# Side-chain replacements in a nanobody directed at a DUF2071 domain protein

The site on this DUF2071 domain-containing protein posed a problem of mixed chemistry. Its strands and loops placed aliphatic and aromatic side chains among charges of both signs, so a binder had to cover nonpolar surface without stranding the polar groups beside it. All structures and binding outcomes here were computed, and none had experimental backing.

Target sequence: METVAGVEALTVWIGVERFDNGADVRVRVRFFADRPHEVEVAGFANAASVPLSHLILTATMGNWARLRRLHLADRIVTAAELWPDFSGTAFAEHARFPLSELSREDGAAIVSATGDEEDPWSVEYSPDTATHWRFLGRRAAQTWRVDDPHPELEAVVNARWSYWASASPIPGGPAYENFEIIEPFRQGAAFRFSVEEVRPPE

Starting nanobody: EVQLVESGGGLVQAGGSLRLSCAASGSISGIYGRGWYRQAPGKQRVVVASIDSDGNTKYSNSVKGRFTISRDNAKNTVYLQMNSLKPEDTAVYYCWLQDLIRRNYWGQGTQVTVSS

A model of the two together, with the target as the first chain:
């Protein structure tokens, strides 16, 4: 454990094997005591690395929570709107949203994905949905926060009709599966990802 | 810049076969996926088949068992073998490539028409 800007934090360094394309990186992951639902991720090129063009961070837990609403600055975009005729188990093409469409809070870029179900506990599952996916869940929100966004930052999503790594249908239609943040590589740029329970509106 | 060139479309009777080809050229630094989409009149463009960088293939349910996607990396070319064609397969077929930063590239499209 260490102290970062006056806050107790757990810092974990992840070394990875050099990639076939010559990328040679390490990743810093931080958990802060005052932000227990959040992880901070930063990428670093090692001295032996070839120049890196972009950083891509991917959260892949979206379709388990049936996240269908992407919150942009001026609108909410649903998976059904992006892929209205999509069916089956294949991915649609990725949908991309530039920094200019993302919400800003004190200069930080913020983008969140949430569910759309009034009562996520009472969904009707297809008989073709495997039992282990019929988990009664809670309202969840996944959020990327980037305090110092690159001008070319993008939020990127895709979706499926089936749960991750299976053919089991998702009740209620397609849900976001991958929730990504992409920008040109900058040494040590940090990105915060959180998963929180969203209380129902009163 | 990446350019995709399709060939092999045309008119065929139901039950027949066609083979589509798509050659990729230009500066391709990395490929996340390749595939084929189609768009019938008045419909959205939808996926038909895809192949990822590891060679794993996926098919829409409407074509599974009839269509086969394959590739030749030395020629930067992806193929779609279409067998047992049905009138509902009539569409403009688009070659698709997605790079490592999720940018999508499309061919001009080739018409496939299946007569009954």
């Amino acid at each position: 454990m260490e102290t970062v800007a006056g806050v107790e934090a757990l810092t974990v360094w992840i070394g990875v094997e050099r990639f076939d394309n010559g990328a040679d990186v390490r990743v810093r992951v931080r958990f802060f005591a005052d932000r227990p639902h959040e992880v901070e991720v930063a990428g670093f090129a090692n001295a032996a690395s070839v120049p890196l063009s972009h950083l891509i961070l991917t959260a892949t837990m979206g379709n388990w929570a049936r996240l269908r609403r992407l919150h942009l600055a001026d609108r909410i975009v649903t998976a059904a709107e992006l892929w209205p005729d999509f069916s089956g188990t294949a991915f649609a093409e990725h949908a991309r949203f530039p920094l200019s469409e993302l919400s800003r809070e004190d200069g930080a870029a913020i983008v969140s994905a949430t569910g759309d179900e009034e009562d996520p506990w009472s969904v009707e599952y297809s008989p073709d949905t495997a039992t282990h996916w019929r988990f009664l869940g809670r309202r969840a929100a996944q959020t990327w926060r980037v305090d110092d966004p690159h001008p070319e930052l993008e939020a990127v999503v895709n979706a499926r009709w089936s749960y991750w790594a299976s053919a089991s249908p998702i009740p209620g239609g397609p849900a976001y599966e991958n929730f990504e943040i992409i920008e040109p590589f900058r040494q040590g740029a940090a990105f915060r990802f959180s998963v929180e329970e969203v209380r129902p509106p009163e | 810049e990446v350019q995709l060139v399709e060939s092999g479309g045309g008119l065929v009777q139901a039950g027949g076969s066609l083979r589509l080809s798509c050659a990729a050229s230009g500066s391709i630094s990395g490929i996340y996926g390749r595939g084929w989409y189609r768009q019938a009149p008045g419909k959205q463009r939808v996926v038909v088949a895809s192949i990822d960088s590891d060679g794993n293939t996926k098919y829409s349910n409407s074509v599974k068992g009839r269509f086969t996607i394959s590739r030749d990396n030395a020629k930067n070319t992806v193929y779609l073998q279409m067998n047992s064609l049905k009138p509902e397969d009539t569409a403009v077929y688009y070659c698709w490539l997605q790079d490592l930063i999720r940018r999508n590239y499309w061919g001009q499209g080739t018409q496939v028409t299946v007569s009954s």

Residues were numbered sequentially along each chain, without an antibody numbering scheme. Each round applied replacements to the baseline, the best binder up to that point, and was compared with it.

## Round 1: Y32L/I101V/R102Y/R103F

In the binder's CDR3, Ile101 lay against target His54 and Ile56. Arg102 contacted target His94, Val156 and Ile182 and formed a salt bridge with Glu180. Both hydrogen-bonded through their backbones to target Arg96, which binder Arg103 only grazed, as CDR1 Tyr32 did His94.

On this prediction, Y32L/I101V/R102Y/R103F would make binding weaker. The variant could not be placed reliably and was dropped. Tyrosine could not supply the salt bridge, a plausible cause, although the other replacements may have contributed.

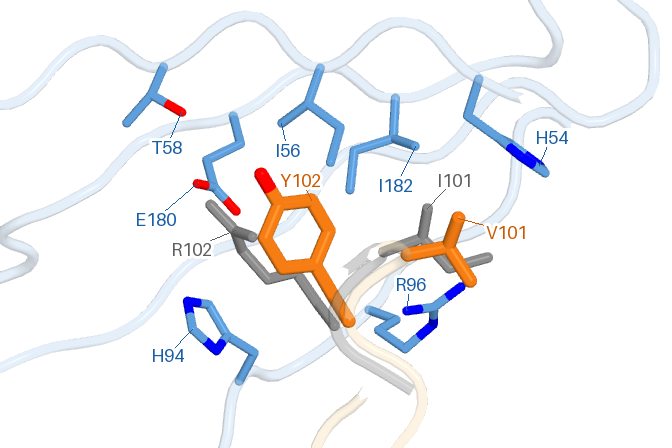
R102Y and I101V overlaid on the baseline pose near target His54, Ile56 and Glu180, with old side chains gray, new ones orange and target residues blue. Each close-up shows one of several predicted models, with close polar atoms joined by dashes; a bond that most other predictions lack is treated as absent in the text.

## Round 2: D54G

Binder Asp54, in CDR2, had no persistent contact with the target.

Predicted affinity for the D54G variant went down, and its position was uncertain, so the baseline stood. The contacts did not explain this result, though glycine may have loosened the loop.

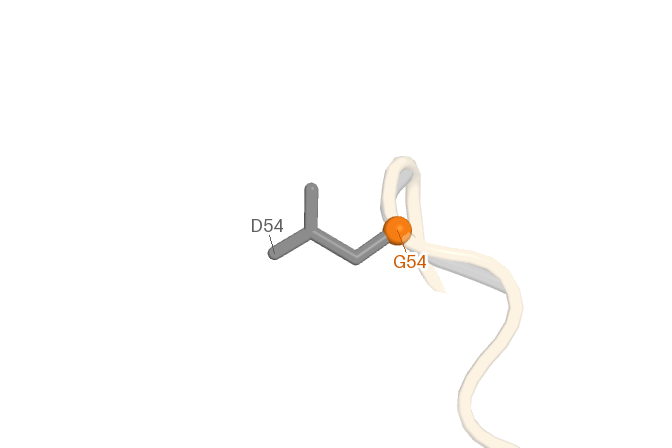
D54G overlaid on the baseline pose, with no target residue near enough to draw.

## Round 3: R102D/N104T

Binder Arg102 paired with target Glu180, while CDR3 Asn104 brushed target Glu93 and His94.

For the R102D/N104T variant, the modelled affinity declined. No dependable pose emerged, and neither replacement was kept. Aspartate probably suited the site poorly, being short and of the same charge as Glu180, but its effect was not isolated.

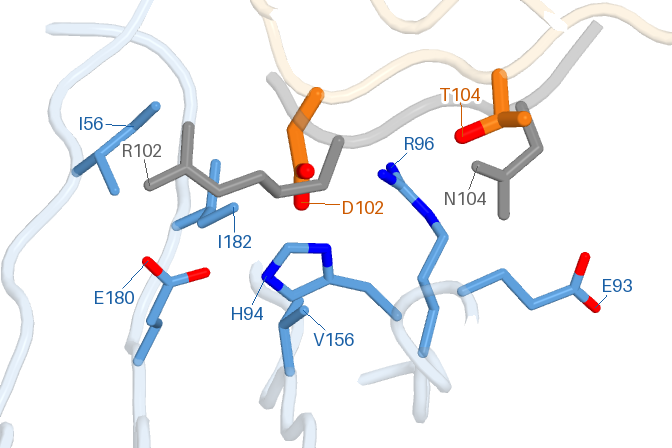
R102D and N104T overlaid on the baseline pose near target Glu93, His94 and Glu180.

## Round 4: Q98K/I101N/R102Y/R103K

All these replacements fell in CDR3. Binder Gln98 rested on target His94 and hydrogen-bonded to it, Ile101 and Arg102 covered the target's strands, and Arg103 skimmed target Arg96.

Binding-wise, the Q98K/I101N/R102Y/R103K variant was predicted to be impaired. It had no trustworthy placement and was discarded. A polar asparagine beside target Ile56 and the missing salt bridge were both possible causes.

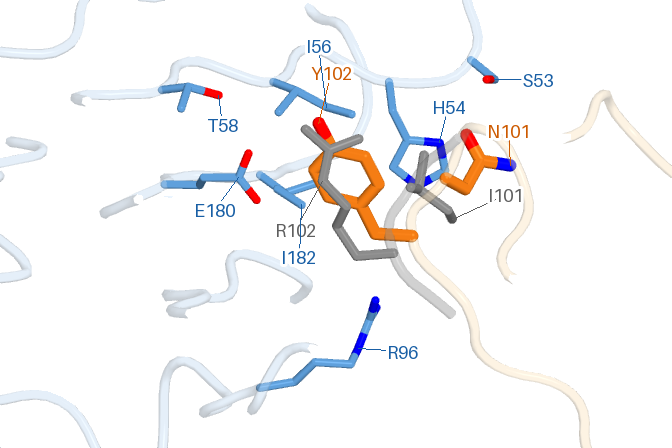
R102Y and I101N overlaid on the baseline pose near target His54, Ile56 and Glu180.

## Round 5: S50N/Y59W

Neither Ser50 nor Tyr59, both in the binder's CDR2, touched the target consistently.

Where S50N/Y59W was made, the binder's predicted affinity climbed, and the variant became the baseline. Asn50 hydrogen-bonded to target Glu93, and Trp59 lay against target Ser87 with a hydrogen bond between their backbones.

The pose also shifted. Binder Lys58 left the like-charged target Arg160, formed a salt bridge with Glu93 and contacted Phe86. Binder Asn56 reached target Ala90, while framework Gln44 and Val47 lost their packing against target Pro84 and Ala90, respectively. The gain probably came from engaging this loop through CDR2, though neither replacement could be credited alone.

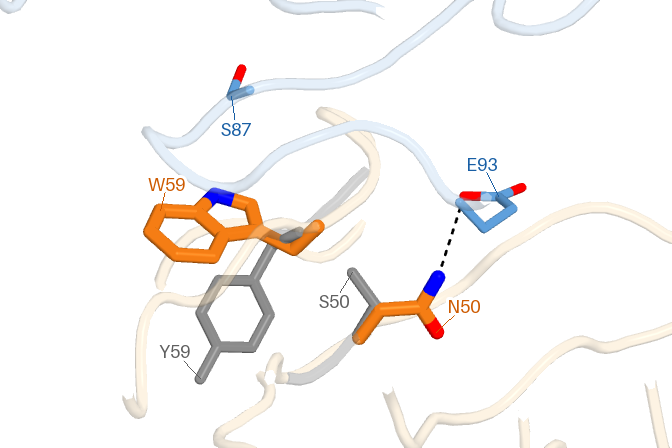
Y59W and S50N near target Ser87 and Glu93, with the earlier binder overlaid on the variant's pose.

## Round 6: W96Y/R103D

In the binder's CDR3, Trp96 lay against target Glu93, and Arg103 now rested on target Arg96.

On this prediction, W96Y/R103D would make binding much weaker. The pose became unreliable and the baseline was retained. Aspartate might have been expected to pair with target Arg96, but the nearby target Glu152 and Glu154 may have repelled it. The smaller ring at binder position 96 could also have mattered.

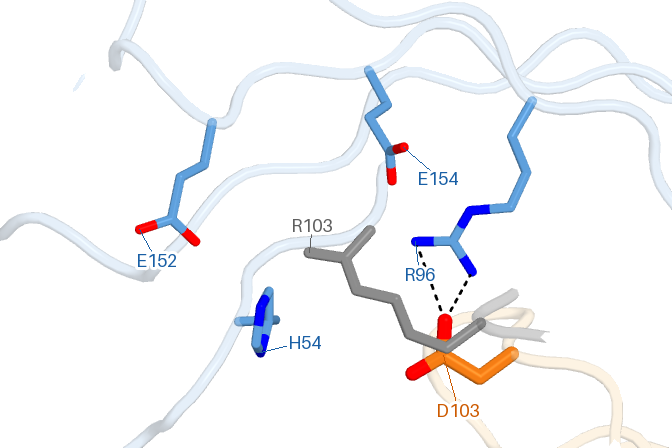
R103D near target Arg96, Glu152 and Glu154.

## Round 7: D52G/W96Q/I101L/R102T

Binder Asp52, in CDR2, grazed target Ala90 and Phe91. Binder Trp96 contacted Glu93, Ile101 covered target His54 and Ile56, and Arg102 had added a hydrogen bond to His94 alongside its salt bridge.

Predicted affinity for the D52G/W96Q/I101L/R102T variant went down sharply. It lacked a credible pose and was set aside. Threonine had neither the reach nor the charge of arginine, a likely liability among changes that could not be separated.

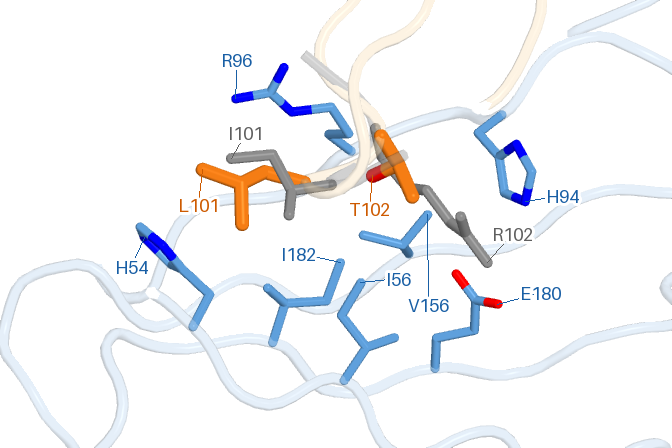
R102T and I101L near target His54, Ile56 and Glu180.

## Round 8: Q98S

Binder Gln98 pressed against target His94 and hydrogen-bonded to both its side chain and its backbone.

For the Q98S variant, the computed affinity improved greatly, and the replacement was carried forward. Ser98 itself made only slight contact with His94, but the pose shifted. Framework Tyr37 settled against target Glu93 and hydrogen-bonded to its backbone, and Gln44 returned to target Pro84. Binder Asn50 lost its bond to Glu93, Asn56 left Ala90, and Lys58 left Phe86.

The shorter side chain probably let the binder seat more favorably, outweighing the hydrogen bonds that glutamine had provided.

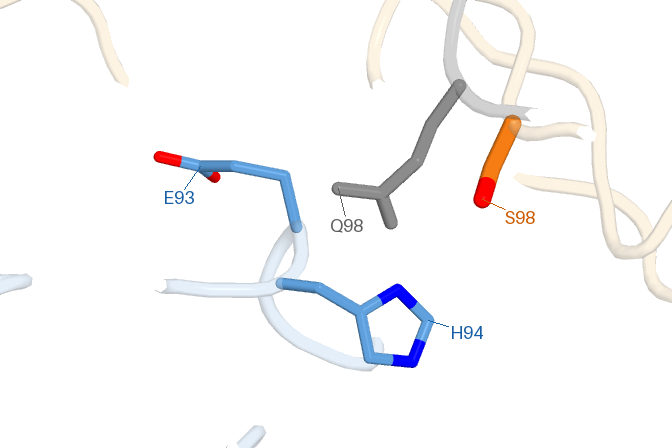
Q98S near target Glu93 and His94.

## Round 9: S98G/I101A

Binder Ser98 lightly touched target His94. Ile101 covered target His54 and Ile56 and kept a backbone bond to Arg96.

Binding-wise, the S98G/I101A variant was predicted to be severely impaired. It could not be positioned with confidence and was dropped. Alanine may have left the nonpolar patch uncovered, and glycine may have made CDR3 too flexible.

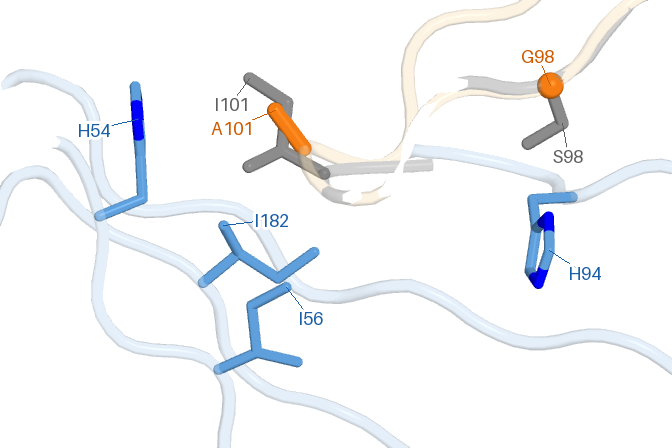
I101A and S98G overlaid on the baseline pose near target His54, Ile56 and His94.

## Round 10: Y32L/D52Q/I101Y/R102K

Binder Tyr32 now rested on target His94, and Asp52 on target Phe91. Binder Ile101 lay over His54 and Ile56, and Arg102 ran along Ile56, His94, Val156 and Ile182 to Glu180.

Where Y32L/D52Q/I101Y/R102K was made, the binder's modelled affinity fell steeply. The pose was unresolved and the baseline stood. Lysine kept the charge but lacked arginine's flat guanidinium group, which may have mattered, as may the added bulk at position 101 or the ring lost at 32.

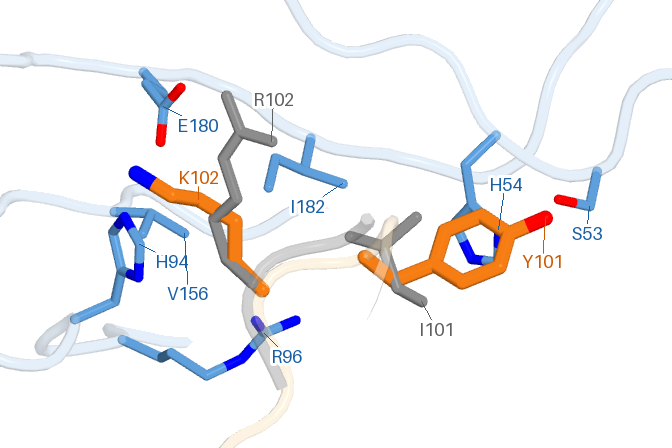
R102K and I101Y overlaid on the baseline pose near target His54, His94 and Glu180.

## Round 11: Y32W/K58H/W96H/I101L

Binder Tyr32 contacted target His94. Lys58 lay along target Thr89, Ala90 and Phe91, once more close to the like-charged Arg160. Binder Trp96 contacted Phe91 and Glu93, and Ile101 covered His54 and Ile56.

On this prediction, Y32W/K58H/W96H/I101L would make binding stronger, and it became the baseline. Binder Trp32 spanned target Phe91 and His94, while binder His96 retained only Glu93. His58 kept lysine's packing and added a hydrogen bond to the Thr89 backbone. Leu101 held target His54 and the backbone bond to Arg96 but lost Ile56, and framework Asn61 lost contact with target Gly88.

Relief of repulsion by a largely neutral histidine and the broader ring at position 32 were plausible contributors, although neither was tested alone.

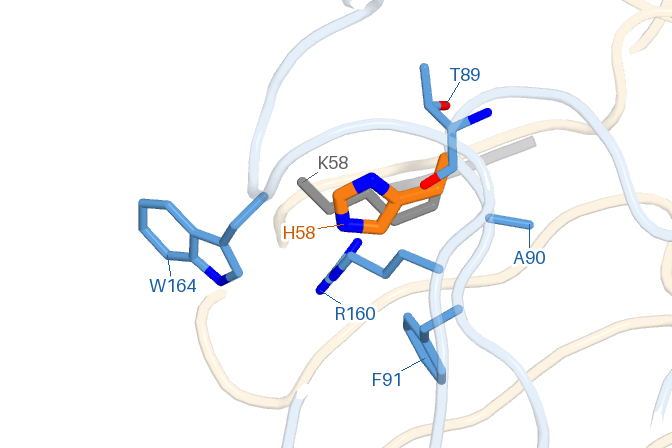
K58H near target Thr89, Ala90, Phe91 and Arg160.

## Round 12: S98P/L101Y

Binder Ser98 now hydrogen-bonded to target His94, and Leu101 rested on target His54 with its backbone bonded to Arg96.

Predicted affinity for the S98P/L101Y variant dropped markedly. No reliable pose was found, and both replacements were discarded. Proline removed the hydroxyl and may have distorted CDR3, while tyrosine may have been too large beside His54.

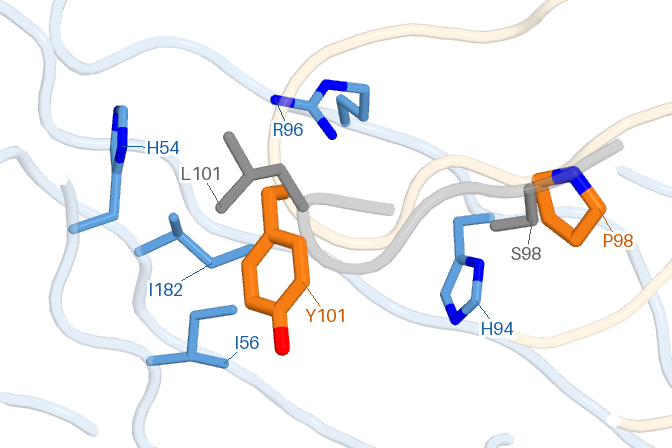
L101Y and S98P overlaid on the baseline pose near target His54, Ile56 and His94.

## Round 13: R102Q

Binder Arg102 still stretched across target Ile56, His94, Val156 and Ile182, with its salt bridge to Glu180 and backbone bond to Arg96.

For the R102Q variant, the predicted affinity declined greatly. Its placement was uncertain and arginine was kept. This isolated replacement suggested that a neutral amide could not substitute for arginine's combination of length and charge.

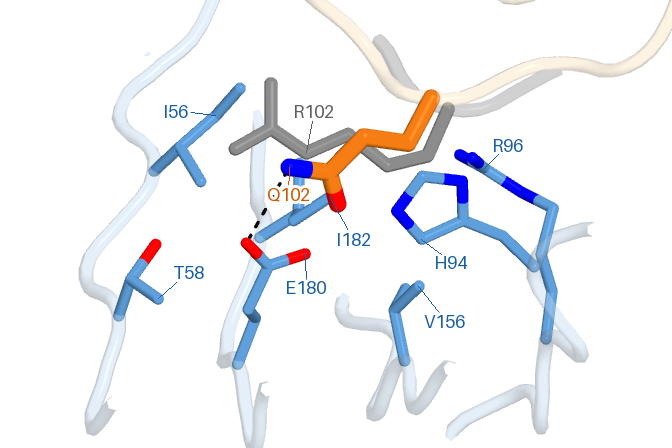
R102Q near target His94, Val156, Glu180 and Ile182.

## Round 14: N50G/L101Y

Binder Asn50 now lay against target Ala90 and Phe91, hydrogen-bonding to the latter's backbone. Leu101 contacted target His54 and Arg96.

Binding-wise, the N50G/L101Y variant was computed to be heavily impaired. It lacked a dependable pose and was not kept. Glycine removed the amide facing the target loop. Tyrosine at 101 again accompanied a loss, consistent with crowding, but it was never tried alone.

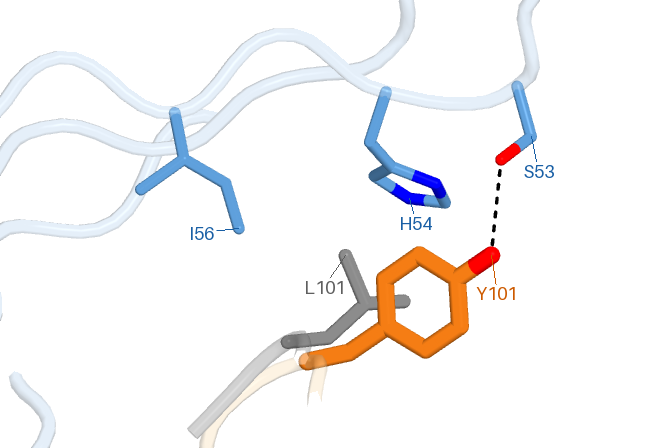
L101Y near target Ser53, His54 and Ile56.

## Round 15: R102E

Binder Arg102 retained its salt bridge with target Glu180 and its contacts with the surrounding nonpolar side chains.

Where R102E was made, the binder's predicted affinity fell sharply. The variant could not be placed reliably, and the baseline stood. Glutamate probably turned attraction to Glu180 into repulsion, although the result with glutamine indicated that losing arginine was already costly.

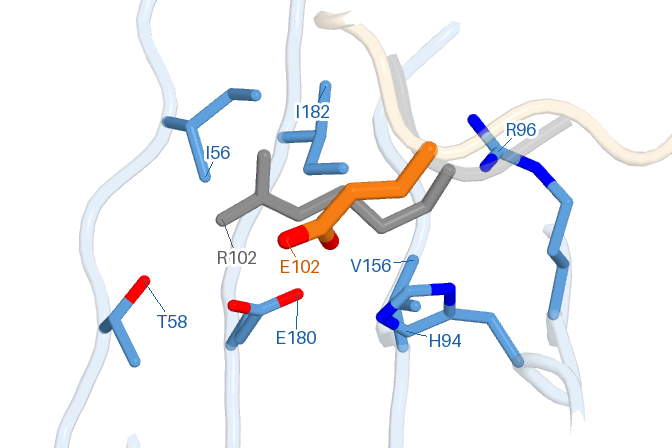
R102E near target His94, Val156, Glu180 and Ile182.

## The resulting design and the needs of the site

The best design was the round 11 variant, carrying Y32W/S50N/K58H/Y59W/W96H/Q98S/I101L. It was predicted to bind far better than the starting nanobody, with a confidently modelled interface.

Final sequence: EVQLVESGGGLVQAGGSLRLSCAASGSISGIWGRGWYRQAPGKQRVVVANIDSDGNTHWSNSVKGRFTISRDNAKNTVYLQMNSLKPEDTAVYYCHLSDLLRRNYWGQGTQVTVSS

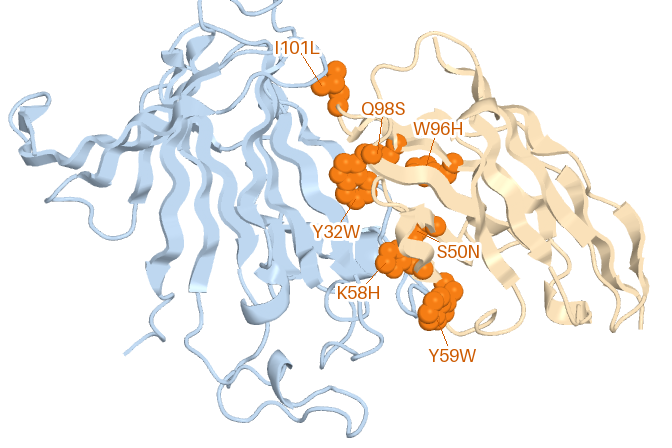
The final complex, with the target pale blue, the binder pale orange and side chains that differ from the start as orange spheres.

On the target's strands, the predictions favored arginine at binder position 102, long enough to cross Ile56, Val156 and Ile182 and charged to pair with Glu180. Beside it, a medium-sized aliphatic residue at 101, leucine or isoleucine, suited target His54.

Around target His94, they favored a small polar serine at binder position 98 and an aromatic ring at 32, with tryptophan also reaching Phe91. Binder Tyr37, His96, Asn104 and Trp106 surrounded target Glu93. The loop from target Phe86 to Phe91 was met by packing and by hydrogen bonds to its backbone, supplied between them by binder Val47, Asn50, His58, Trp59 and Asn61.

The predictions most clearly disfavored replacing binder Arg102, and glycine at 54 was also unfavorable. On weaker evidence from combined replacements, they argued against a positive charge near target Arg160, glycine or proline at binder position 98, and small, polar or bulky aromatic side chains at 101.